# Minibinder variants against a fungal ADF-H domain

The target was an ADF-H domain-containing protein from Dikarya.

Target sequence: MADLSDPKIDEAYQDVRSDKSETNWLLLDYESDRSDKLTVTQTGTGGLAELRDALSDSKASYAYVRVTFSNDKESQREKFILVVWIGPGCKVMRKAKVSP

Starting minibinder: QNFYLNRAQQLAIAKALLPEFSSGKKPIVFLYDVDEMDEKQFDKDLDIIAEGFANTTIFLILGFGSEPSQFARELRRFIRRLMRKLRRYFRNQ

Binding was never measured; all structures and outcomes here are computed predictions.

## The first helix, the strand and the third helix

Round 1 mutated binder Thr57 to Ser and Leu75 to Pro. The loop threonine had rested on target Trp85, and the leucine, in the third helix, on target Leu4 and Leu82. The variant ranked worse than the start and could not be placed reliably on the target. Proline lacks the backbone hydrogen that a helix needs, making it the likelier culprit.

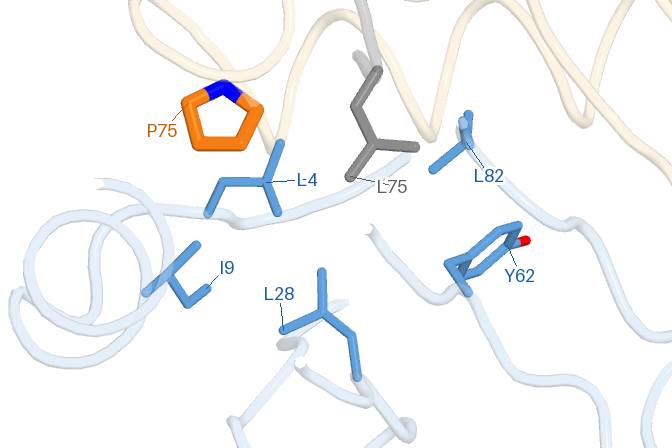
Binder Leu75 to Pro, overlaid on the earlier pose, with the old side chain gray, the new one orange and target Leu4, Tyr62 and Leu82 blue. The close-ups each come from a single predicted structure, whose polar contacts are dashed; the text goes by what most predictions agree on, which may be fewer bonds.

Round 2 changed binder Leu17 to Val and Ile61 to Thr. From the first helix, Leu17 had reached target Leu48, Leu51, Arg52 and Val83, while the strand's Ile61 met target Ile81. Predicted affinity was about the same, and the starting design was kept. Valine only grazed target Leu48, but threonine made a backbone hydrogen bond with target Leu82 and binder Phe71 gained target Ile9, perhaps in compensation.

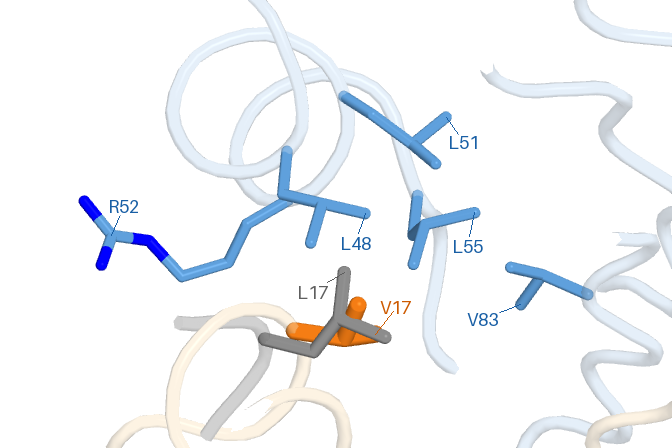
Binder Leu17 to Val beside target Leu48, Leu51, Arg52 and Val83.

In round 3, binder Phe3, a loop residue with no stable contact, went to Glu, and first-helix Ile13, which lay against target Leu48, Phe69 and Ile81, went to Met. The pair was predicted to weaken binding. No dependable pose emerged, so contacts could not explain the result.

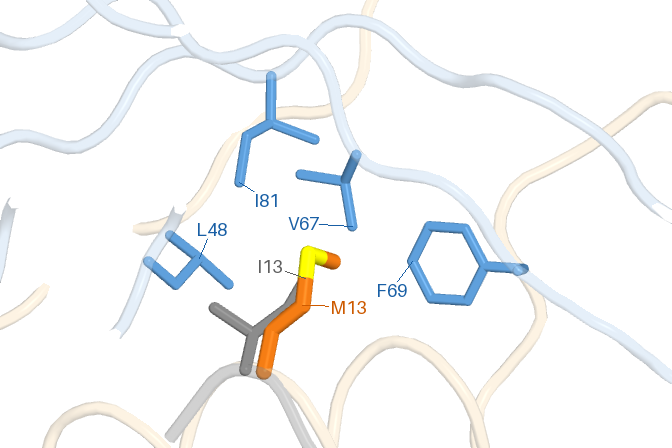
Binder Ile13 to Met near target Leu48, Phe69 and Ile81.

Round 4 mutated binder Leu17 to Arg, at the patch around target Leu48 and Arg52, and Leu75 to Ile, at target Leu4 and Leu82. It ranked worse, and its placement was uncertain. A positive charge may have been unwelcome among hydrophobic side chains and beside another arginine, where the uncharged valine had been tolerated.

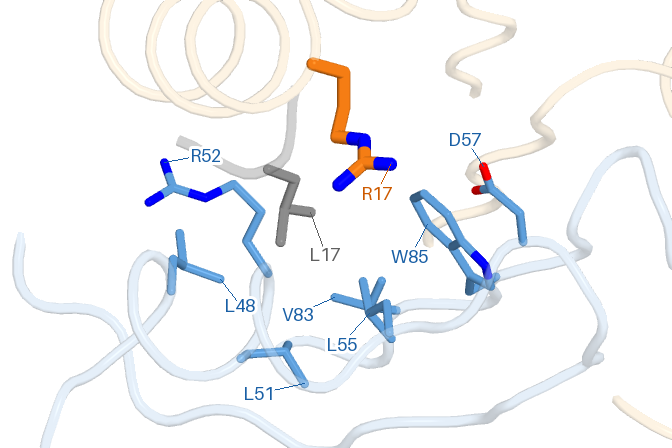
Binder Leu17 to Arg, overlaid on the earlier pose, with target Leu48, Leu51, Arg52 and Val83.

## The strand's flanking loops and nearby positions

Round 5 changed binder Thr56 to Gly and Ile58 to Pro in the loop before the strand. Both had brushed target Ile86, and the isoleucine also target Val84 and Trp85. The variant ranked far better and became the best design so far. Proline nestled against target Trp85 and Pro88, with glycine just reaching the latter. Binder Pro27 gained target Trp85 as binder Leu18 and Thr57 left it; binder Phe3 gained target Arg77 and Lys79, and binder Gln9 left target Phe69.

The strand also paired differently: binder Gly63 now hydrogen-bonded to the backbone of target Leu82, the original partner of binder Leu62. Flexible glycine and rigid proline may together have shaped a turn that seated the strand better, though their effects were not separated.

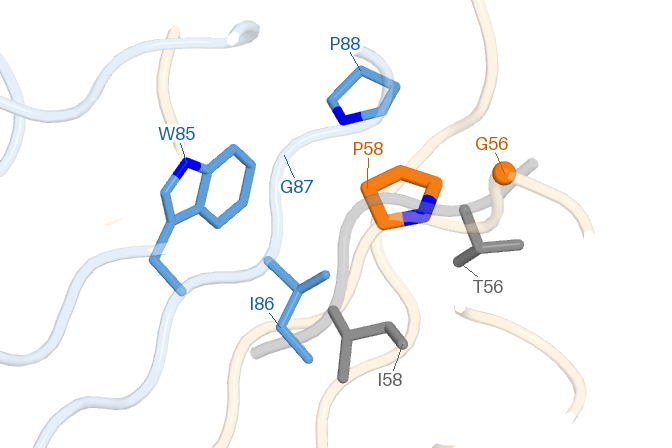
Binder Thr56 to Gly and Ile58 to Pro near target Trp85 and Pro88, with the old binder overlaid on the new pose.

Round 6 mutated binder Glu67 to Val and Arg91 to Val. The loop glutamate had touched target Arg17 and Phe80; the third-helix arginine had no regular partner. Predicted binding was essentially unchanged, and neither mutation was kept. Val67 added target Tyr13 and Tyr64 while Val91 stayed free, so extra hydrophobic contact may merely have replaced a favorable charge near target Arg17.

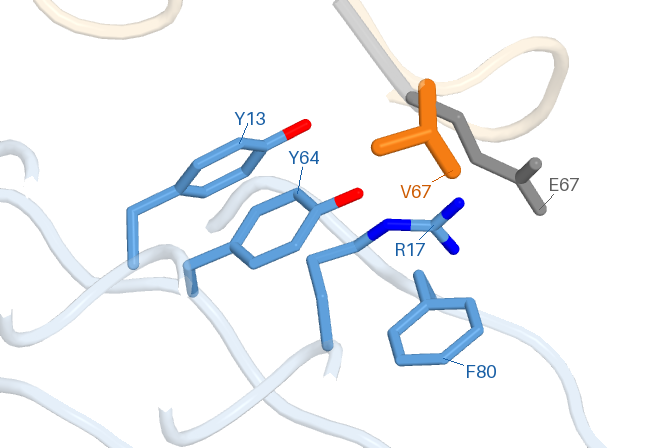
Binder Glu67 to Val among target Tyr13, Arg17, Tyr64 and Phe80.

Round 7 took binder Leu18 to Phe and Phe59 to Tyr. The loop leucine had skimmed target Arg52, and the strand phenylalanine had held target Ile86 through packing and a backbone hydrogen bond. Predicted affinity was far lower. Both new rings settled on target Trp85, and binder Phe3 lost target Arg77 and Lys79. Rearrangement around the tryptophan may have disturbed the strand pairing.

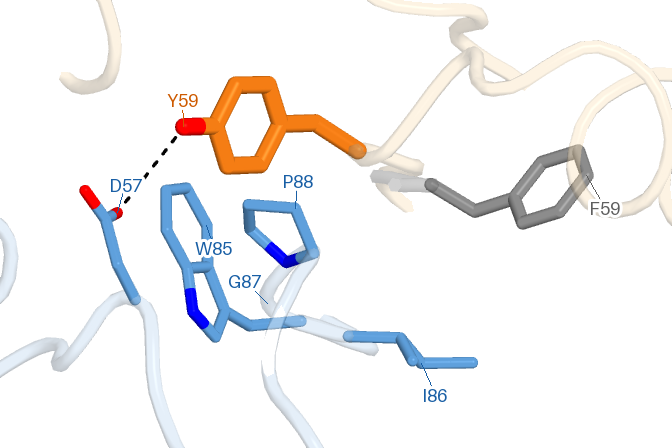
Binder Phe59 to Tyr near target Asp57, Trp85 and Ile86.

Round 8 paired binder Phe59 to Tyr with Leu82 to Ile, at a third-helix position that had lightly touched the phenylalanine's partner, target Ile86. This was predicted to impair binding severely. The isoleucine met target Val84, but the tyrosine only grazed target Trp85, and binder Phe3 again lost its hold. Two similar results cast suspicion on the added hydroxyl, although tyrosine was never tested alone.

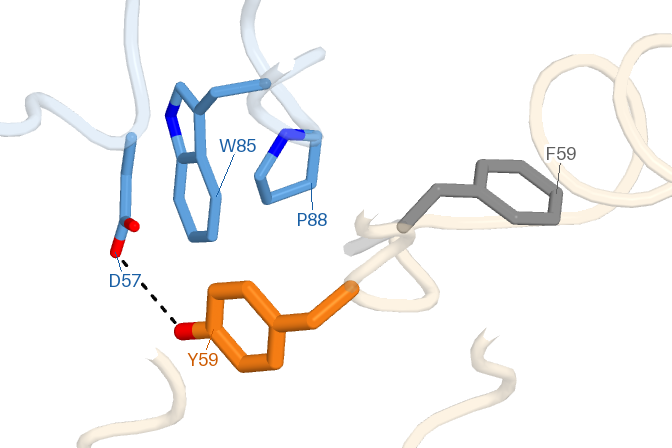
Binder Phe59 to Tyr near target Asp57, Trp85 and Pro88, with the old binder overlaid on the new pose.

Round 9 changed binder Ser66 to Leu and Arg76 to Tyr. The loop serine's backbone had hydrogen-bonded to target Tyr64, and the third-helix arginine had leaned on target Leu4. The variant ranked level with the best design so far and was set aside. Leucine kept only a faint contact with target Tyr64, while the new tyrosine covered target Met1 and Ala2, possibly an even trade.

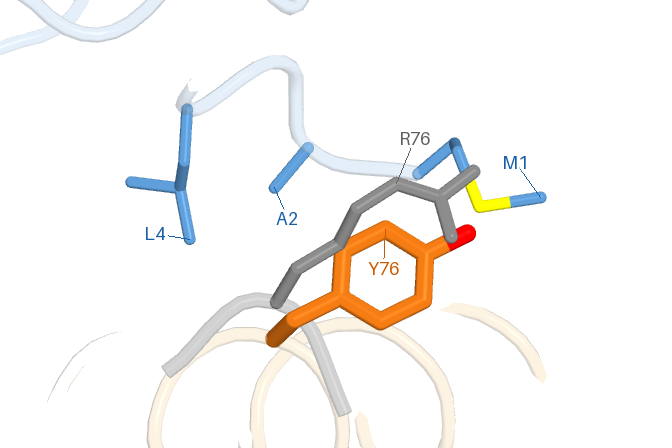
Binder Arg76 to Tyr beside target Met1, Ala2 and Leu4.

## The third helix, the N-terminal region and the loops

Round 10 mutated binder Phe3 to Leu and Phe78 to Arg. Phe3 had lain along target Arg77 and Lys79, and Phe78, in the third helix, against target Val84. The pair was predicted to diminish binding greatly. Leucine kept the backbone hydrogen bond to target Lys79 without the packing, and arginine found no lasting partner. Losing either ring's broad nonpolar surface could account for the drop.

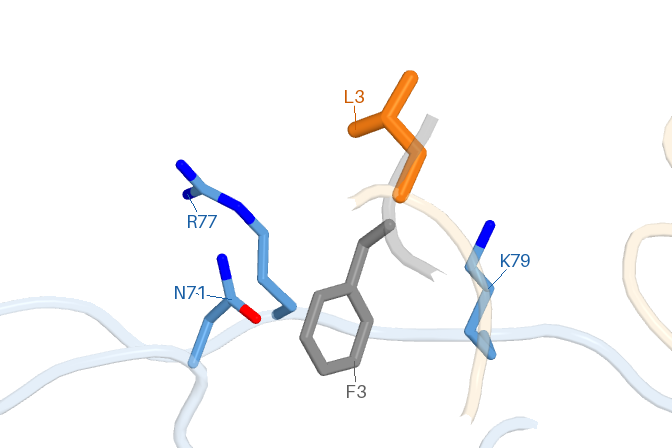
Binder Phe3 to Leu near target Asn71, Arg77 and Lys79.

In round 11, binder Pro58, seated on target Trp85 and Pro88, went to Leu, and Arg87, unengaged in the third helix, went to Ile. The variant ranked far worse. The binder shifted, leaving leucine loosely against target Val84 and Trp85 and isoleucine just touching target Met1 and Ala96. Binder Phe3 lost its contacts too. This fitted the idea that proline organized the loop.

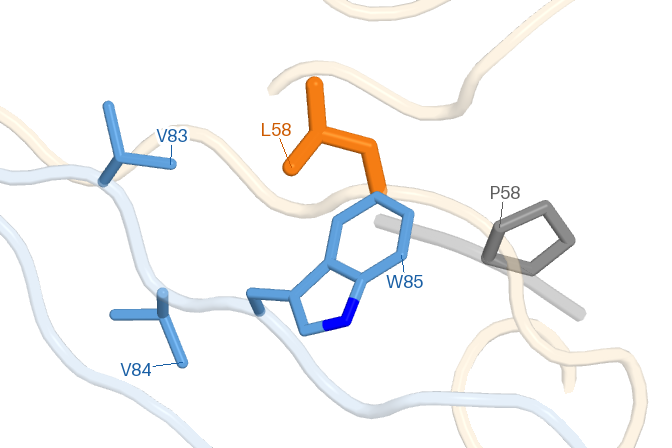
Binder Pro58 to Leu near target Val83, Val84 and Trp85, with the old binder overlaid on the new pose.

Round 12 changed binder Gly56 to Val, at the fringe of target Pro88, and Arg76 to Met, next to target Leu4. Predicted affinity was much lower, with no trustworthy pose to inspect. Since tyrosine had been tolerated at position 76, the likelier cause was branched valine resisting a backbone shape open to glycine.

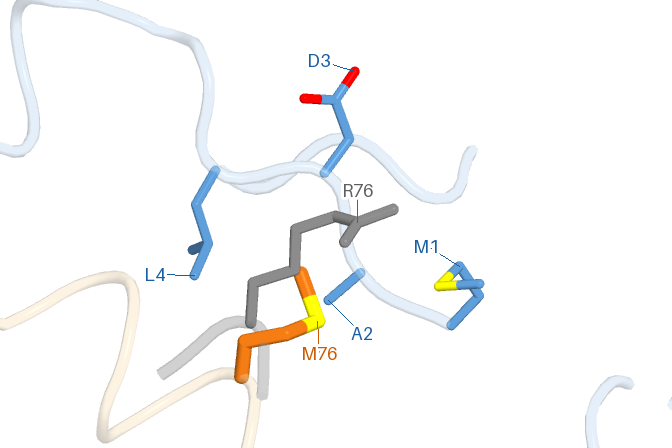
Binder Arg76 to Met beside target Met1, Ala2, Asp3 and Leu4.

Round 13 mutated binder Ile13 to Asn and Ile79 to Leu. The former had contacted target Leu48, Phe69 and Ile81, and the latter, in the third helix, target Ala2 and Tyr62. Together they were predicted to weaken binding sharply. Asparagine merely brushed target Phe69, leucine retained only target Tyr62, and binder Phe3 and Leu5 lost target Lys79. A small polar side chain probably suited the hydrophobic patch poorly, though the leucine may have contributed.

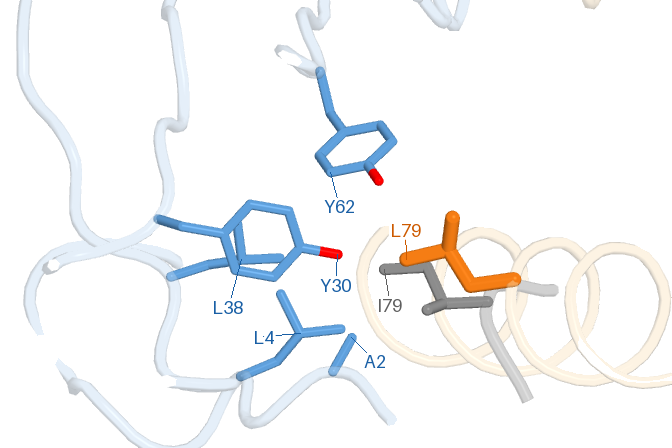
Binder Ile79 to Leu near target Ala2, Leu4 and Tyr62.

Round 14 took binder Leu5, a loop residue on target Phe69 and Lys79, to Phe, and Ile79, on target Ala2 and Tyr62, to Val. The ranking hardly moved, and neither was carried forward. Both kept their partners, with phenylalanine adding target Ile81 and valine target Met1. The contacts did not explain why these additions brought no benefit.

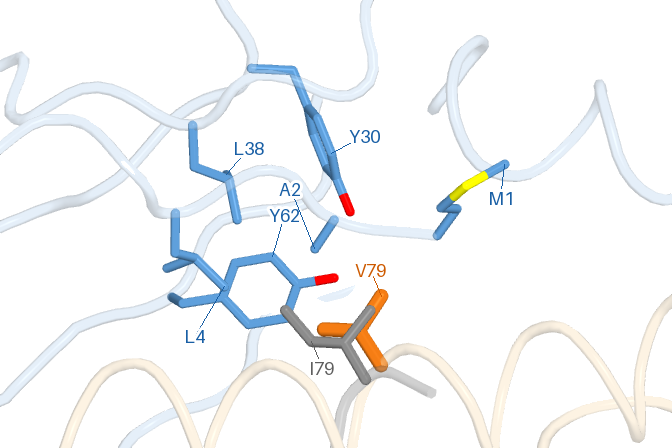
Binder Ile79 to Val near target Met1, Ala2 and Tyr62.

Round 15 changed binder Pro27 to Val and Leu86 to Phe. The loop proline had rested on target Trp85; the third-helix leucine had no persistent contact. The result ranked far worse. Phenylalanine reached target Ile86, but valine left the tryptophan and binder Phe3 lost target Arg77 and Lys79. This proline, too, may have supplied both packing and loop shape.

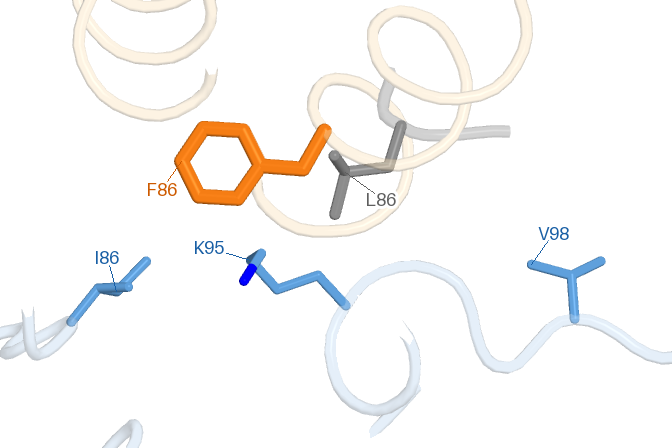
Binder Leu86 to Phe near target Ile86, Lys95 and Val98.

## The strand and the surroundings of target Trp85

Round 16 mutated binder Phe21 to Val, in a loop touching target Trp85, and Gly63 to Phe, where the strand paired with target Leu82. The mutations were predicted to improve binding, and this became the best design so far. Valine contacted target Trp85 and Pro88, while phenylalanine kept the backbone bond and added packing against target Leu82. Binder Pro19 gained target Leu55, and binder Ser22 hydrogen-bonded to target Asp57. Phenylalanine favors strands more than glycine does, and the smaller valine may have let its loop settle closer; either could have helped.

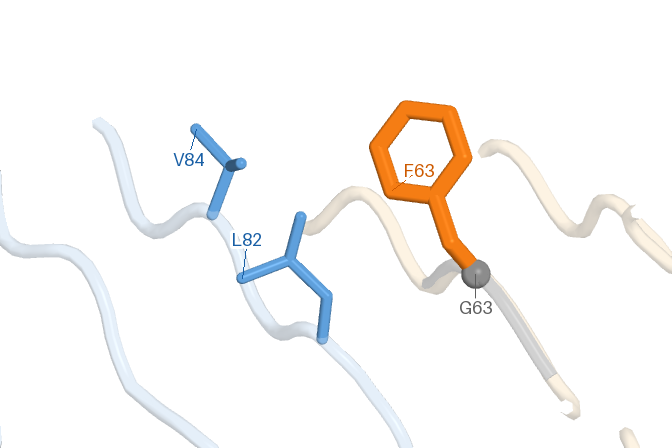
Binder Gly63 to Phe beside target Leu82 and Val84.

Round 17 combined binder Gly56 to Val, at the edge of target Pro88, with Leu60 to Arg, where the strand had pressed on target Trp85. Predicted affinity was far lower. Neither new residue engaged the target, the pose moved, and binder Val21 lost target Trp85 and Pro88. Valine may again have strained the turn, while arginine put a charge at a hydrophobic contact.

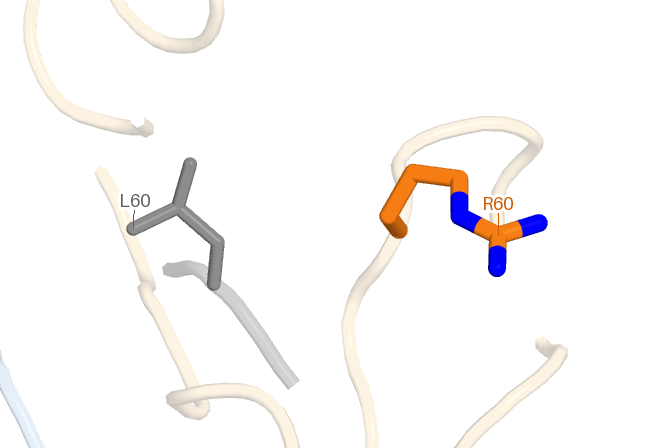
Binder Leu60 to Arg, with the old binder overlaid on the new pose and no target residue near enough to draw.

Round 18 changed binder Pro19 to Asn and Ile79 to Leu. The loop proline had touched target Leu55 and Trp85, and the isoleucine target Ala2 and Tyr62. The variant ranked worse. Leucine kept both partners, but asparagine turned to target Arg52, binder Val21 lost its packing, and binder Ser22 lost its backbone bond to target Asp57. A loosened loop seemed the likelier explanation.

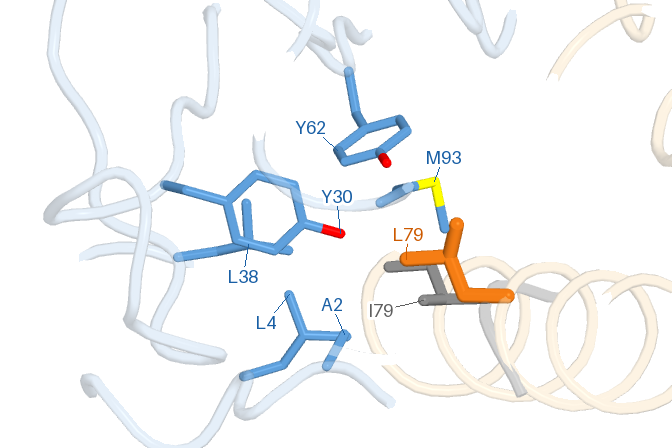
Binder Ile79 to Leu near target Ala2, Tyr62 and Met93.

## What the target wants from a binder

The overall best design came from round 16: QNFYLNRAQQLAIAKALLPEVSSGKKPIVFLYDVDEMDEKQFDKDLDIIAEGFANGTPFLILFFGSEPSQFARELRRFIRRLMRKLRRYFRNQ

It carried Phe21 to Val, Thr56 to Gly, Ile58 to Pro and Gly63 to Phe, ranked far better than the start, and had a confidently predicted interface.

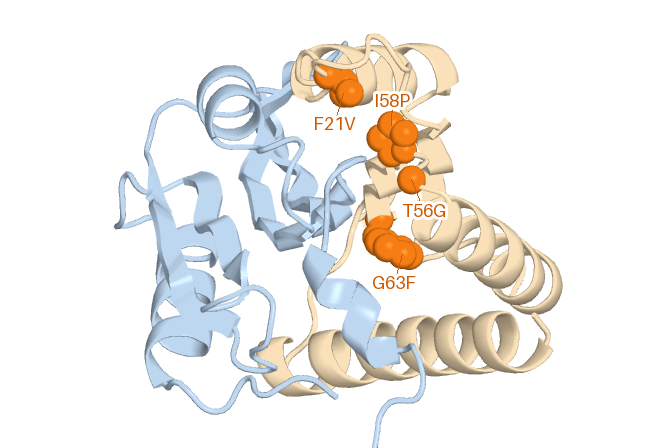
The final complex, with the target pale blue, the binder pale orange and side chains that differ from the start as orange spheres.

The predictions favored a binder strand that paired with the backbone of target Ile86, Val84 and Leu82 through hydrophobic Phe59, Ile61 and Phe63, entered by way of Gly56 and Pro58. They favored surrounding target Trp85 with prolines and aliphatic side chains, namely binder Pro19, Val21, Pro27, Pro58 and Leu60, with polar Ser22 nearby to bond to target Asp57.

On one flank, the preferred design set an aromatic Phe3 along target Arg77 and Lys79, and nonpolar Ile13 and Leu17 around target Leu48. On the other, binder Phe71, Leu75, Phe78 and Ile79 covered a surface including target Leu4, Tyr62, Tyr64 and Val84. Binder positions 5, 66, 67 and 91 accepted the substitutions tried without predicted gain.

Because mutations came in pairs, individual blame remained an inference. The predictions nevertheless argued against charged or polar residues at binder positions 13, 17, 60 and 78, tyrosine at 59, valine at 56, proline within the third helix, and replacing the prolines around target Trp85.